The target was a DUF4276 family protein from Bacteroidales.

Target sequence: MGNYVFLNICLYTEGTTDIRFLENIVQQTYERAAIQAYGEIDIELHVITIDKTGLNFTQQVLKAAQKAKQEYGATIICVHSDADSSSIDNTLNTKFVPAQRCLLEQENDSCSKILVNLIPVHMTEAWILADKRLLKQQIGTTLSDTELNLNKDPESISNPKQAIENAIRIARQNIVKRRRRNLGIGELYAPLGQLINIDQLMDLKSYRQFWDNVINSLKQLNLMRAN

Starting minibinder sequence: MEELKAELRRLLRSGGSKAEKKEAKRLGYRLLVRFMRANLEISSREELFRAFQKDMGLSEKEVAQVFASLSHLVNYFFSHREVLRRN

Modelled complex:
Amino acid sequence: MGNYVFLNICLYTEGTTDIRFLENIVQQTYERAAIQAYGEIDIELHVITIDKTGLNFTQQVLKAAQKAKQEYGATIICVHSDADSSSIDNTLNTKFVPAQRCLLEQENDSCSKILVNLIPVHMTEAWILADKRLLKQQIGTTLSDTELNLNKDPESISNPKQAIENAIRIARQNIVKRRRRNLGIGELYAPLGQLINIDQLMDLKSYRQFWDNVINSLKQLNLMRAN
Amino acid sequence: MEELKAELRRLLRSGGSKAEKKEAKRLGYRLLVRFMRANLEISSREELFRAFQKDMGLSEKEVAQVFASLSHLVNYFFSHREVLRRN
């Protein structure tokens, strides 16, 4: 075996609006984790889309994992699901544990079998709120966190997407019309994902869990010391 | 190793189709990580920049391009050096 490994990693998300943020976060998280690995790992991330009509979560994950294996030879599939609560435990136990069991029961080489859980507390936008300086820079505002009503622990905000949309509205009350087309949260997902300080994300319990899952996925591939 | 450095130079100088930019980023990542692991004594971003420039045979603009696309790793290098020493 050489000093070089090429690793295809797939991402499946429940929603499509999160992809532009999450693909950057997943790519960067794996790049940072790979520094701890034996030798050199080149990371390529692939977003999986499926027709999910009539499928429950386990069936969606299986279909995505089959596609990930078929199209990219990927062993690792990252799957995003919002916790919709202040704890990830219910989502982990009711969605991800059964999905992981299902994948392990499949024939060898028929699907990606390493399932990496990506479960933001409440929703993905809680992770955007980890780096409020970056958020304010991208919005183009000098208002304080208090003035934007963002002076809270990101994981304590039950609807962080609405909190961000409200902050944009507050910040842009007197903005020049030429700049308005860049005011929507949808325009911010990609640059926020590209520029966010991963060290700020490490302050979030749900990101730390994702980080641990990423590390464990590389250990399962024998790319890191098991312990 | 000299072949990988030459390929990085070629890709950075090629005028930059989407595929070539992607491959340059991939190879830049690989070579930068290798360089950082071999040079843990480097104490500043500017020292790392100059040392990498010299080793790769890149122009200042070309090194800036690599560093800009991999800034999260350069920041990580200086914040978490003990991780780089372990493997």

All structures and binding effects described here were predicted by computation rather than measured.

The first variant changed the binder's R to W at position 30, R to A at position 34 and R to Y at position 37, all on helix 2. R30 had rested against target Y4, both R30 and R34 had formed salt bridges with target E40, and R37 had hydrogen-bonded to the target backbone at I35, A37 and G39. The mutations were expected to reduce affinity and were dropped. No reliable binding pose emerged, possibly because neutral side chains could not replace the charge pairing with E40.

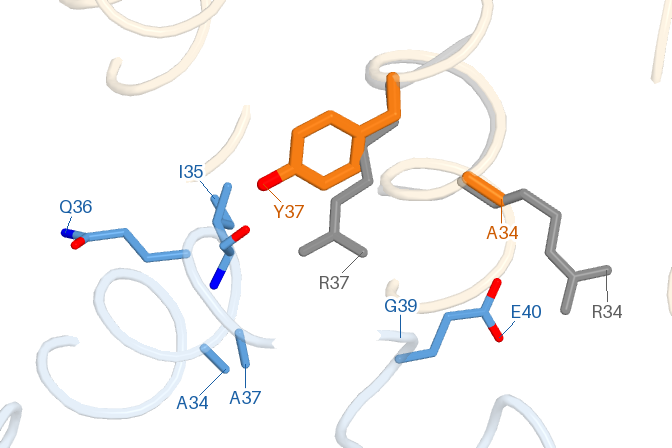
R to Y at position 37 and R to A at position 34, overlaid on the parent pose near target I35, G39 and E40, with old side chains gray, new ones orange and target residues blue. Each close-up shows one of several predicted models, with close polar atoms joined by dashes; the text follows the consensus of the predictions, so the two can differ.

The next variant combined R to A at position 34, R to G at position 37 and L to E at position 84. The arginines had held target E40 and the nearby backbone, while L84, on helix 5, had touched target I35. Predicted affinity fell, and the parent sequence stayed. The binder could not be placed with confidence. Plausibly, it missed the arginines' polar bonds, and glutamate made a poor neighbor for hydrophobic I35.

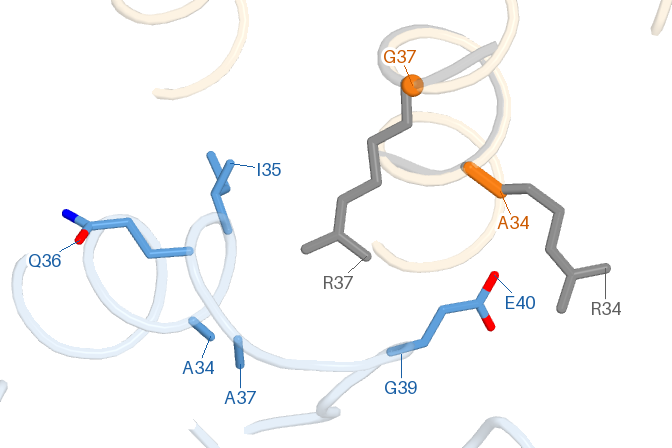
R to G at position 37 and R to A at position 34, overlaid on the parent pose near target I35, G39 and E40.

Y to F at position 29 was then paired with R to A at position 30. Y29 had lain against target E31 and hydrogen-bonded to the backbone of E31 and I41, while R30 had engaged target Y4 and E40. This pair was expected to reduce affinity and was discarded. The pose was uncertain, though removing the tyrosine hydroxyl and the arginine charge could each have cost polar bonds.

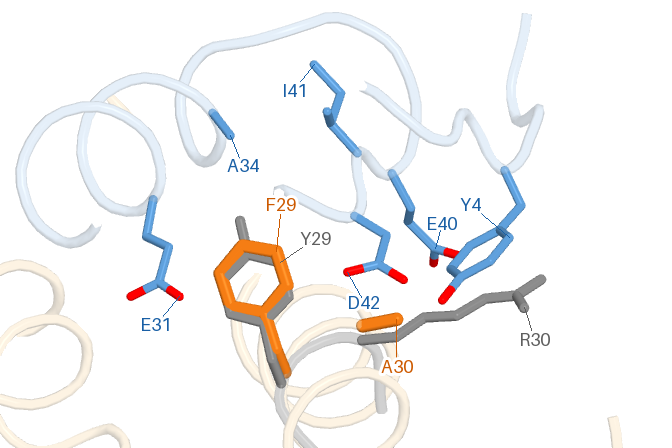
Y to F at position 29 and R to A at position 30, near target Y4, E31 and E40.

Another variant carried K to R at position 22, Y to R at position 29 and L to V at position 84. On the target, K22 had paired with E44, Y29 had contacted E31 and I41, and L84 had touched I35. Expected to enhance affinity, this variant became the parent sequence. R22 and V84 kept the old partners. R29 lay against target E31, formed salt bridges with E31 and D42, and hydrogen-bonded to the I43 backbone, while binder H72 gained packing against E31. Arginine plausibly suited these acidic surroundings, but no single mutation could be credited.

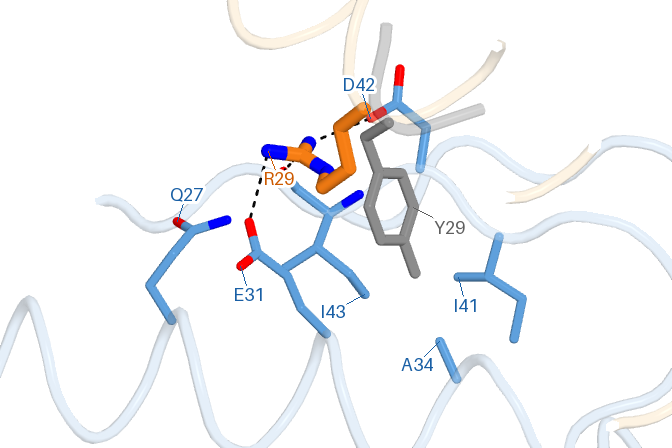
Y to R at position 29, near target E31, D42 and I43.

Next came H to K at position 72, Y to D at position 76 and V to I at position 83. H72 had contacted target Q28, E31 and R32, Y76 had contacted target R32, I35 and Q36, and V83 had touched Q36. A large reduction in affinity was predicted, so the parent sequence stood. No dependable pose was found. Losing two rings from helix 4 and putting a charge beside I35 may have disrupted the packing.

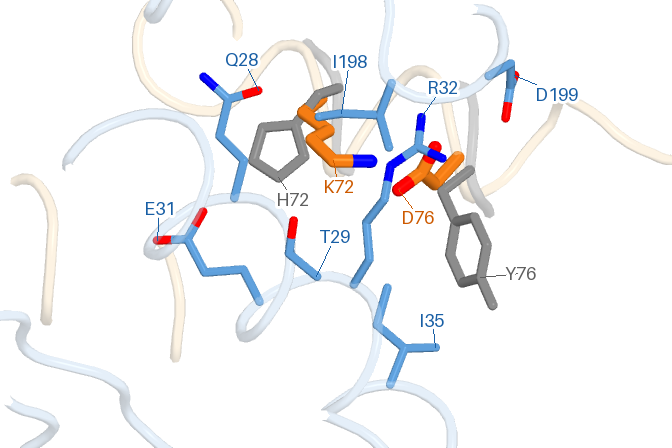
Y to D at position 76 and H to K at position 72, overlaid on the parent pose near target E31, R32 and I35.

A single mutation, K to R at position 25, replaced a lysine that had no lasting contact with the target. It was expected to enhance affinity and was carried forward. R25 formed a salt bridge with target E31, probably because its longer, forked side chain reached the carboxylate more readily. Elsewhere, binder N87 gained a hydrogen bond to the backbone of target I35, and binder R37 lost one to target A34.

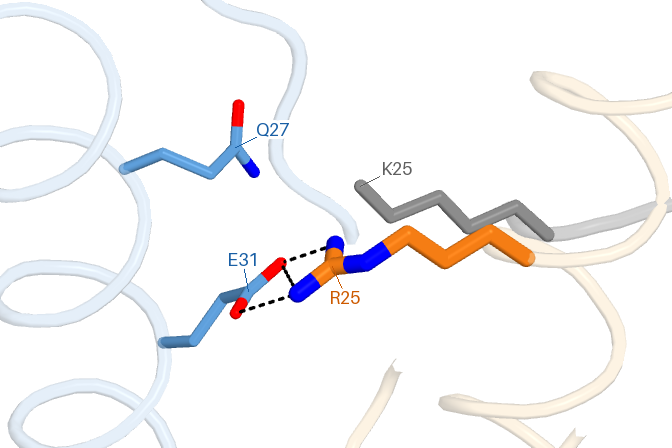
K to R at position 25, near target Q27 and E31.

R to F at position 29 was tried with Y to A at position 76. R29 had engaged target E31, D42 and I43, and Y76 had contacted target R32, I35 and Q36. Expected affinity was about the same, and the parent sequence was retained. F29 still lay against E31, and A76 against R32. Several contacts disappeared, but binder H72 reached target I198 and binder R37 regained its bond to target A34, perhaps offsetting the losses.

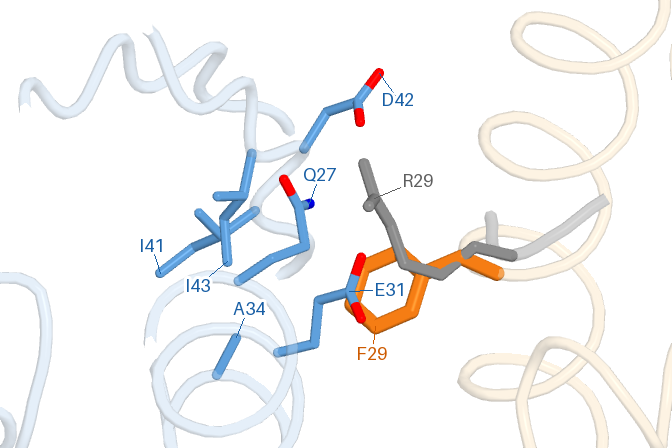
R to F at position 29, near target E31, D42 and I43.

H to T at position 72 was tested alone. The histidine had nestled against target Q28 and E31, with a hydrogen bond to E31 and a backbone hydrogen bond to target R32. The mutation was expected to reduce affinity sharply and was not kept. The variant lacked a reliable pose, suggesting that short, branched threonine could not supply the ring's packing and hydrogen bonding.

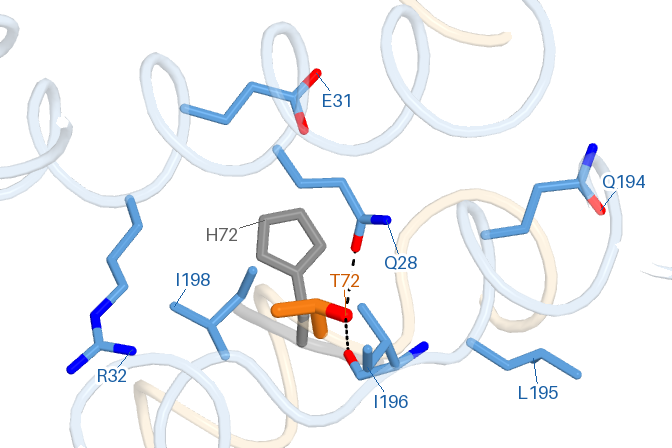
H to T at position 72, near target Q28, E31 and R32.

The following variant joined R to A at position 29 with Y to H at position 76. R29 had bridged target E31 and D42, while Y76 had covered target R32 and I35 and bonded to Q36. Predicted affinity dropped steeply, leaving the parent sequence in place. H76 still touched R32 and I35 and hydrogen-bonded to R32, whereas A29 made no stable contact. The vacancy at position 29 seemed the likelier cause, although it was not tested separately.

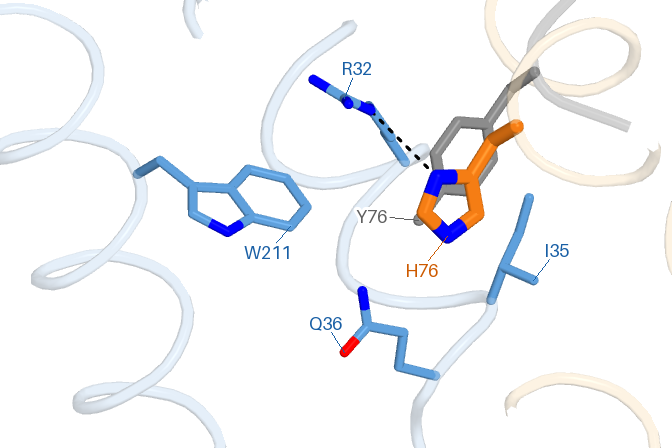
Y to H at position 76, near target R32, I35 and Q36.

Y to E at position 76, S to A at position 79 and N to R at position 87 came together. On the target, Y76 had contacted R32, I35 and Q36, S79 had grazed D199, and N87 had met Q36 and the I35 backbone. The set was expected to reduce affinity greatly and was rejected. Its pose was unresolved. As with aspartate earlier, an acid at position 76 may have been poorly tolerated beside I35.

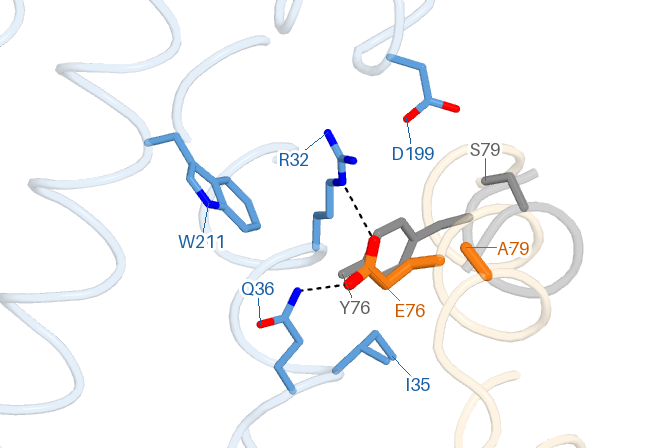
Y to E at position 76 and S to A at position 79, near target R32, I35 and D199.

R to Y at position 29 was then combined with L to I at position 73. R29 had contacted target E31, D42 and I43, and L73 had sat against target E31, R32 and I35. The pair was expected to enhance affinity and entered the parent sequence. Y29 lay against E31 and hydrogen-bonded to its backbone, while I73 kept leucine's partners. These contacts did not explain the gain, but suggested that salt bridges from position 29 were dispensable.

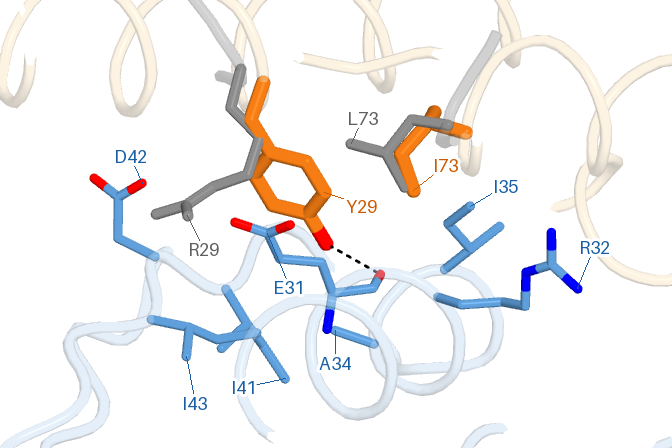
R to Y at position 29 and L to I at position 73, near target E31, R32 and I35.

Another pairing made Y to A at position 76 and V to F at position 84. Both old residues had touched target I35, and Y76 had also contacted target R32 and Q36. Enhanced affinity was predicted, and both mutations were kept. A76 touched only R32, while F84 rested on I35. Binder H72, S79 and H80 gained contacts with target I198, D199 and R32, respectively, although backbone hydrogen bonds to target A37 and R32 were lost. The smaller residue may have let helix 4 settle differently while phenylalanine covered I35.

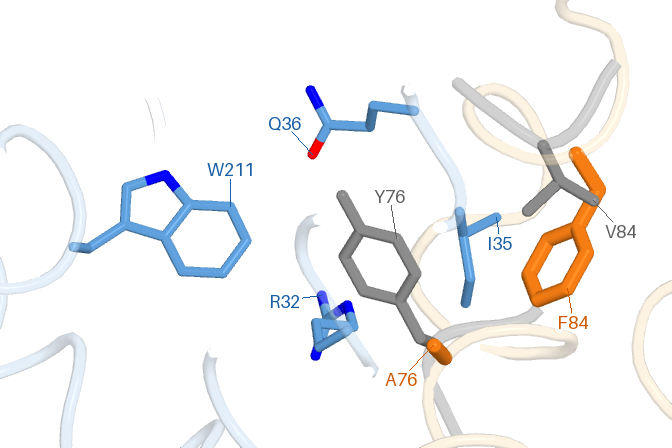
Y to A at position 76 and V to F at position 84, near target R32, I35 and Q36.

S to A at position 79 replaced a serine that had hydrogen-bonded to target D199. Little change in affinity was expected, and the parent sequence kept serine. A79 had no persistent target contact, and binder H72 lost touch with target I198. The serine's bond probably contributed little, as is common when water can substitute.

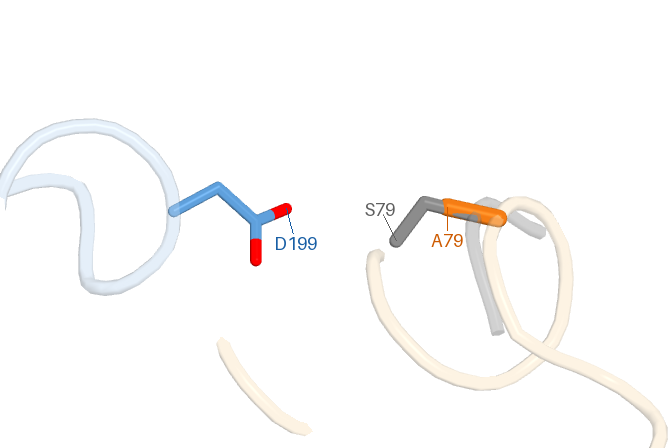
S to A at position 79, near target D199.

A further variant carried R to M at position 30, H to F at position 72 and F to Y at position 84. On the target, R30 had engaged Y4 and E40, H72 had contacted Q28, E31 and I198, and F84 had covered I35. These mutations were expected to reduce affinity substantially, and none was retained. M30 only brushed E40, F72 packed in place without the hydrogen bond to E31, and Y84 stayed on I35. Binder R37 also lost its bond to target G39. The missing polar bonds were a likely cause, though the mutations' effects could not be separated.

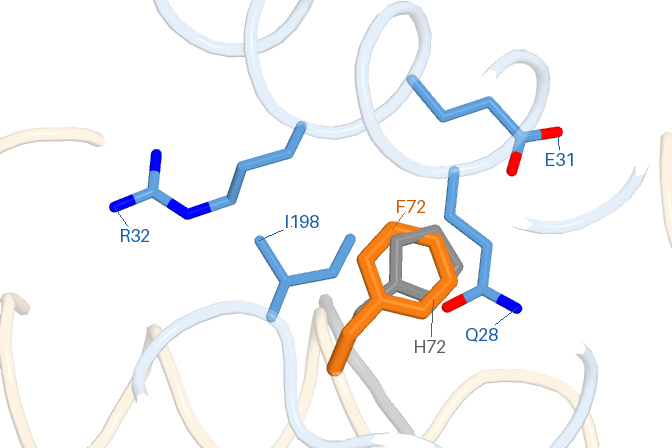
H to F at position 72, near target Q28, E31, R32 and I198.

H to Y at position 80 altered a binder loop residue that had both touched and hydrogen-bonded to target R32. Predicted affinity was essentially unchanged, so histidine remained. Y80 preserved the packing without the hydrogen bond, and binder S79 lost its bond to target D199. Either ring apparently sufficed against R32.

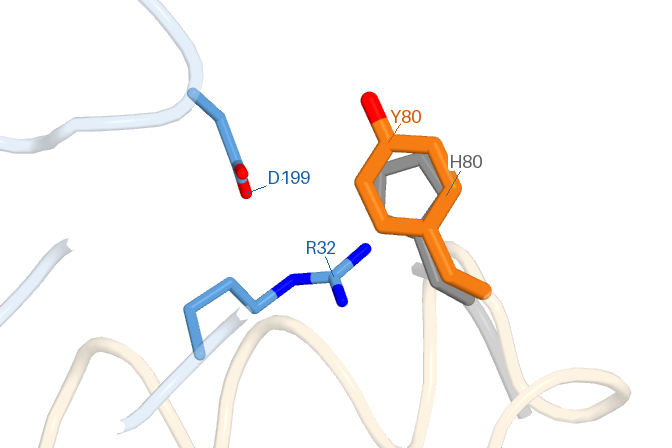
H to Y at position 80, near target R32 and D199.

The best design differed from the start by R22, R25, I73, A76 and F84, which together were expected to enhance affinity greatly.

Best sequence: MEELKAELRRLLRSGGSKAEKREARRLGYRLLVRFMRANLEISSREELFRAFQKDMGLSEKEVAQVFASLSHIVNAFFSHREVFRRN

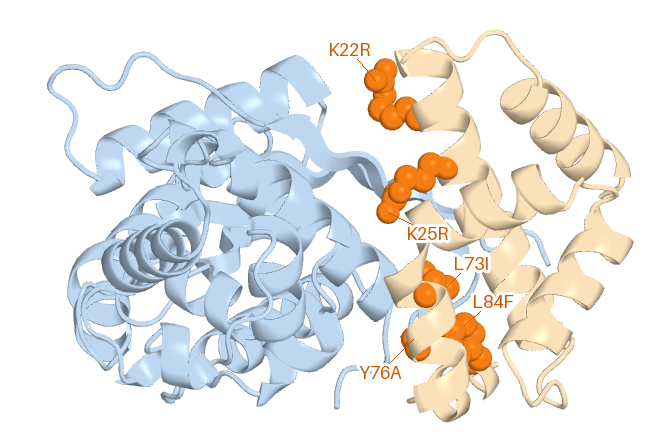
The whole final complex, with the target pale blue, the binder pale orange and side chains that differ from the start as orange spheres.

Overall, the predictions favored a binder that met the target's acidic residues with arginines from helix 2: R25 for E31, R26 for E44, and R30 and R34 for E40, with R37 bonding to the target backbone. They also favored hydrophobic cover for target I35, supplied by binder V33, I73, V83 and F84. Beside target E31, they preferred histidine at position 72 and a large side chain such as tyrosine at position 29. Alanine was enough at position 76, while position 79 tolerated alanine and position 80 tyrosine. The clearest change to avoid was replacing H72. On the evidence of combined mutations, the predictions also disfavored removing the arginines at positions 30, 34 and 37, shrinking position 29 to alanine, and placing an acid at position 76 or 84.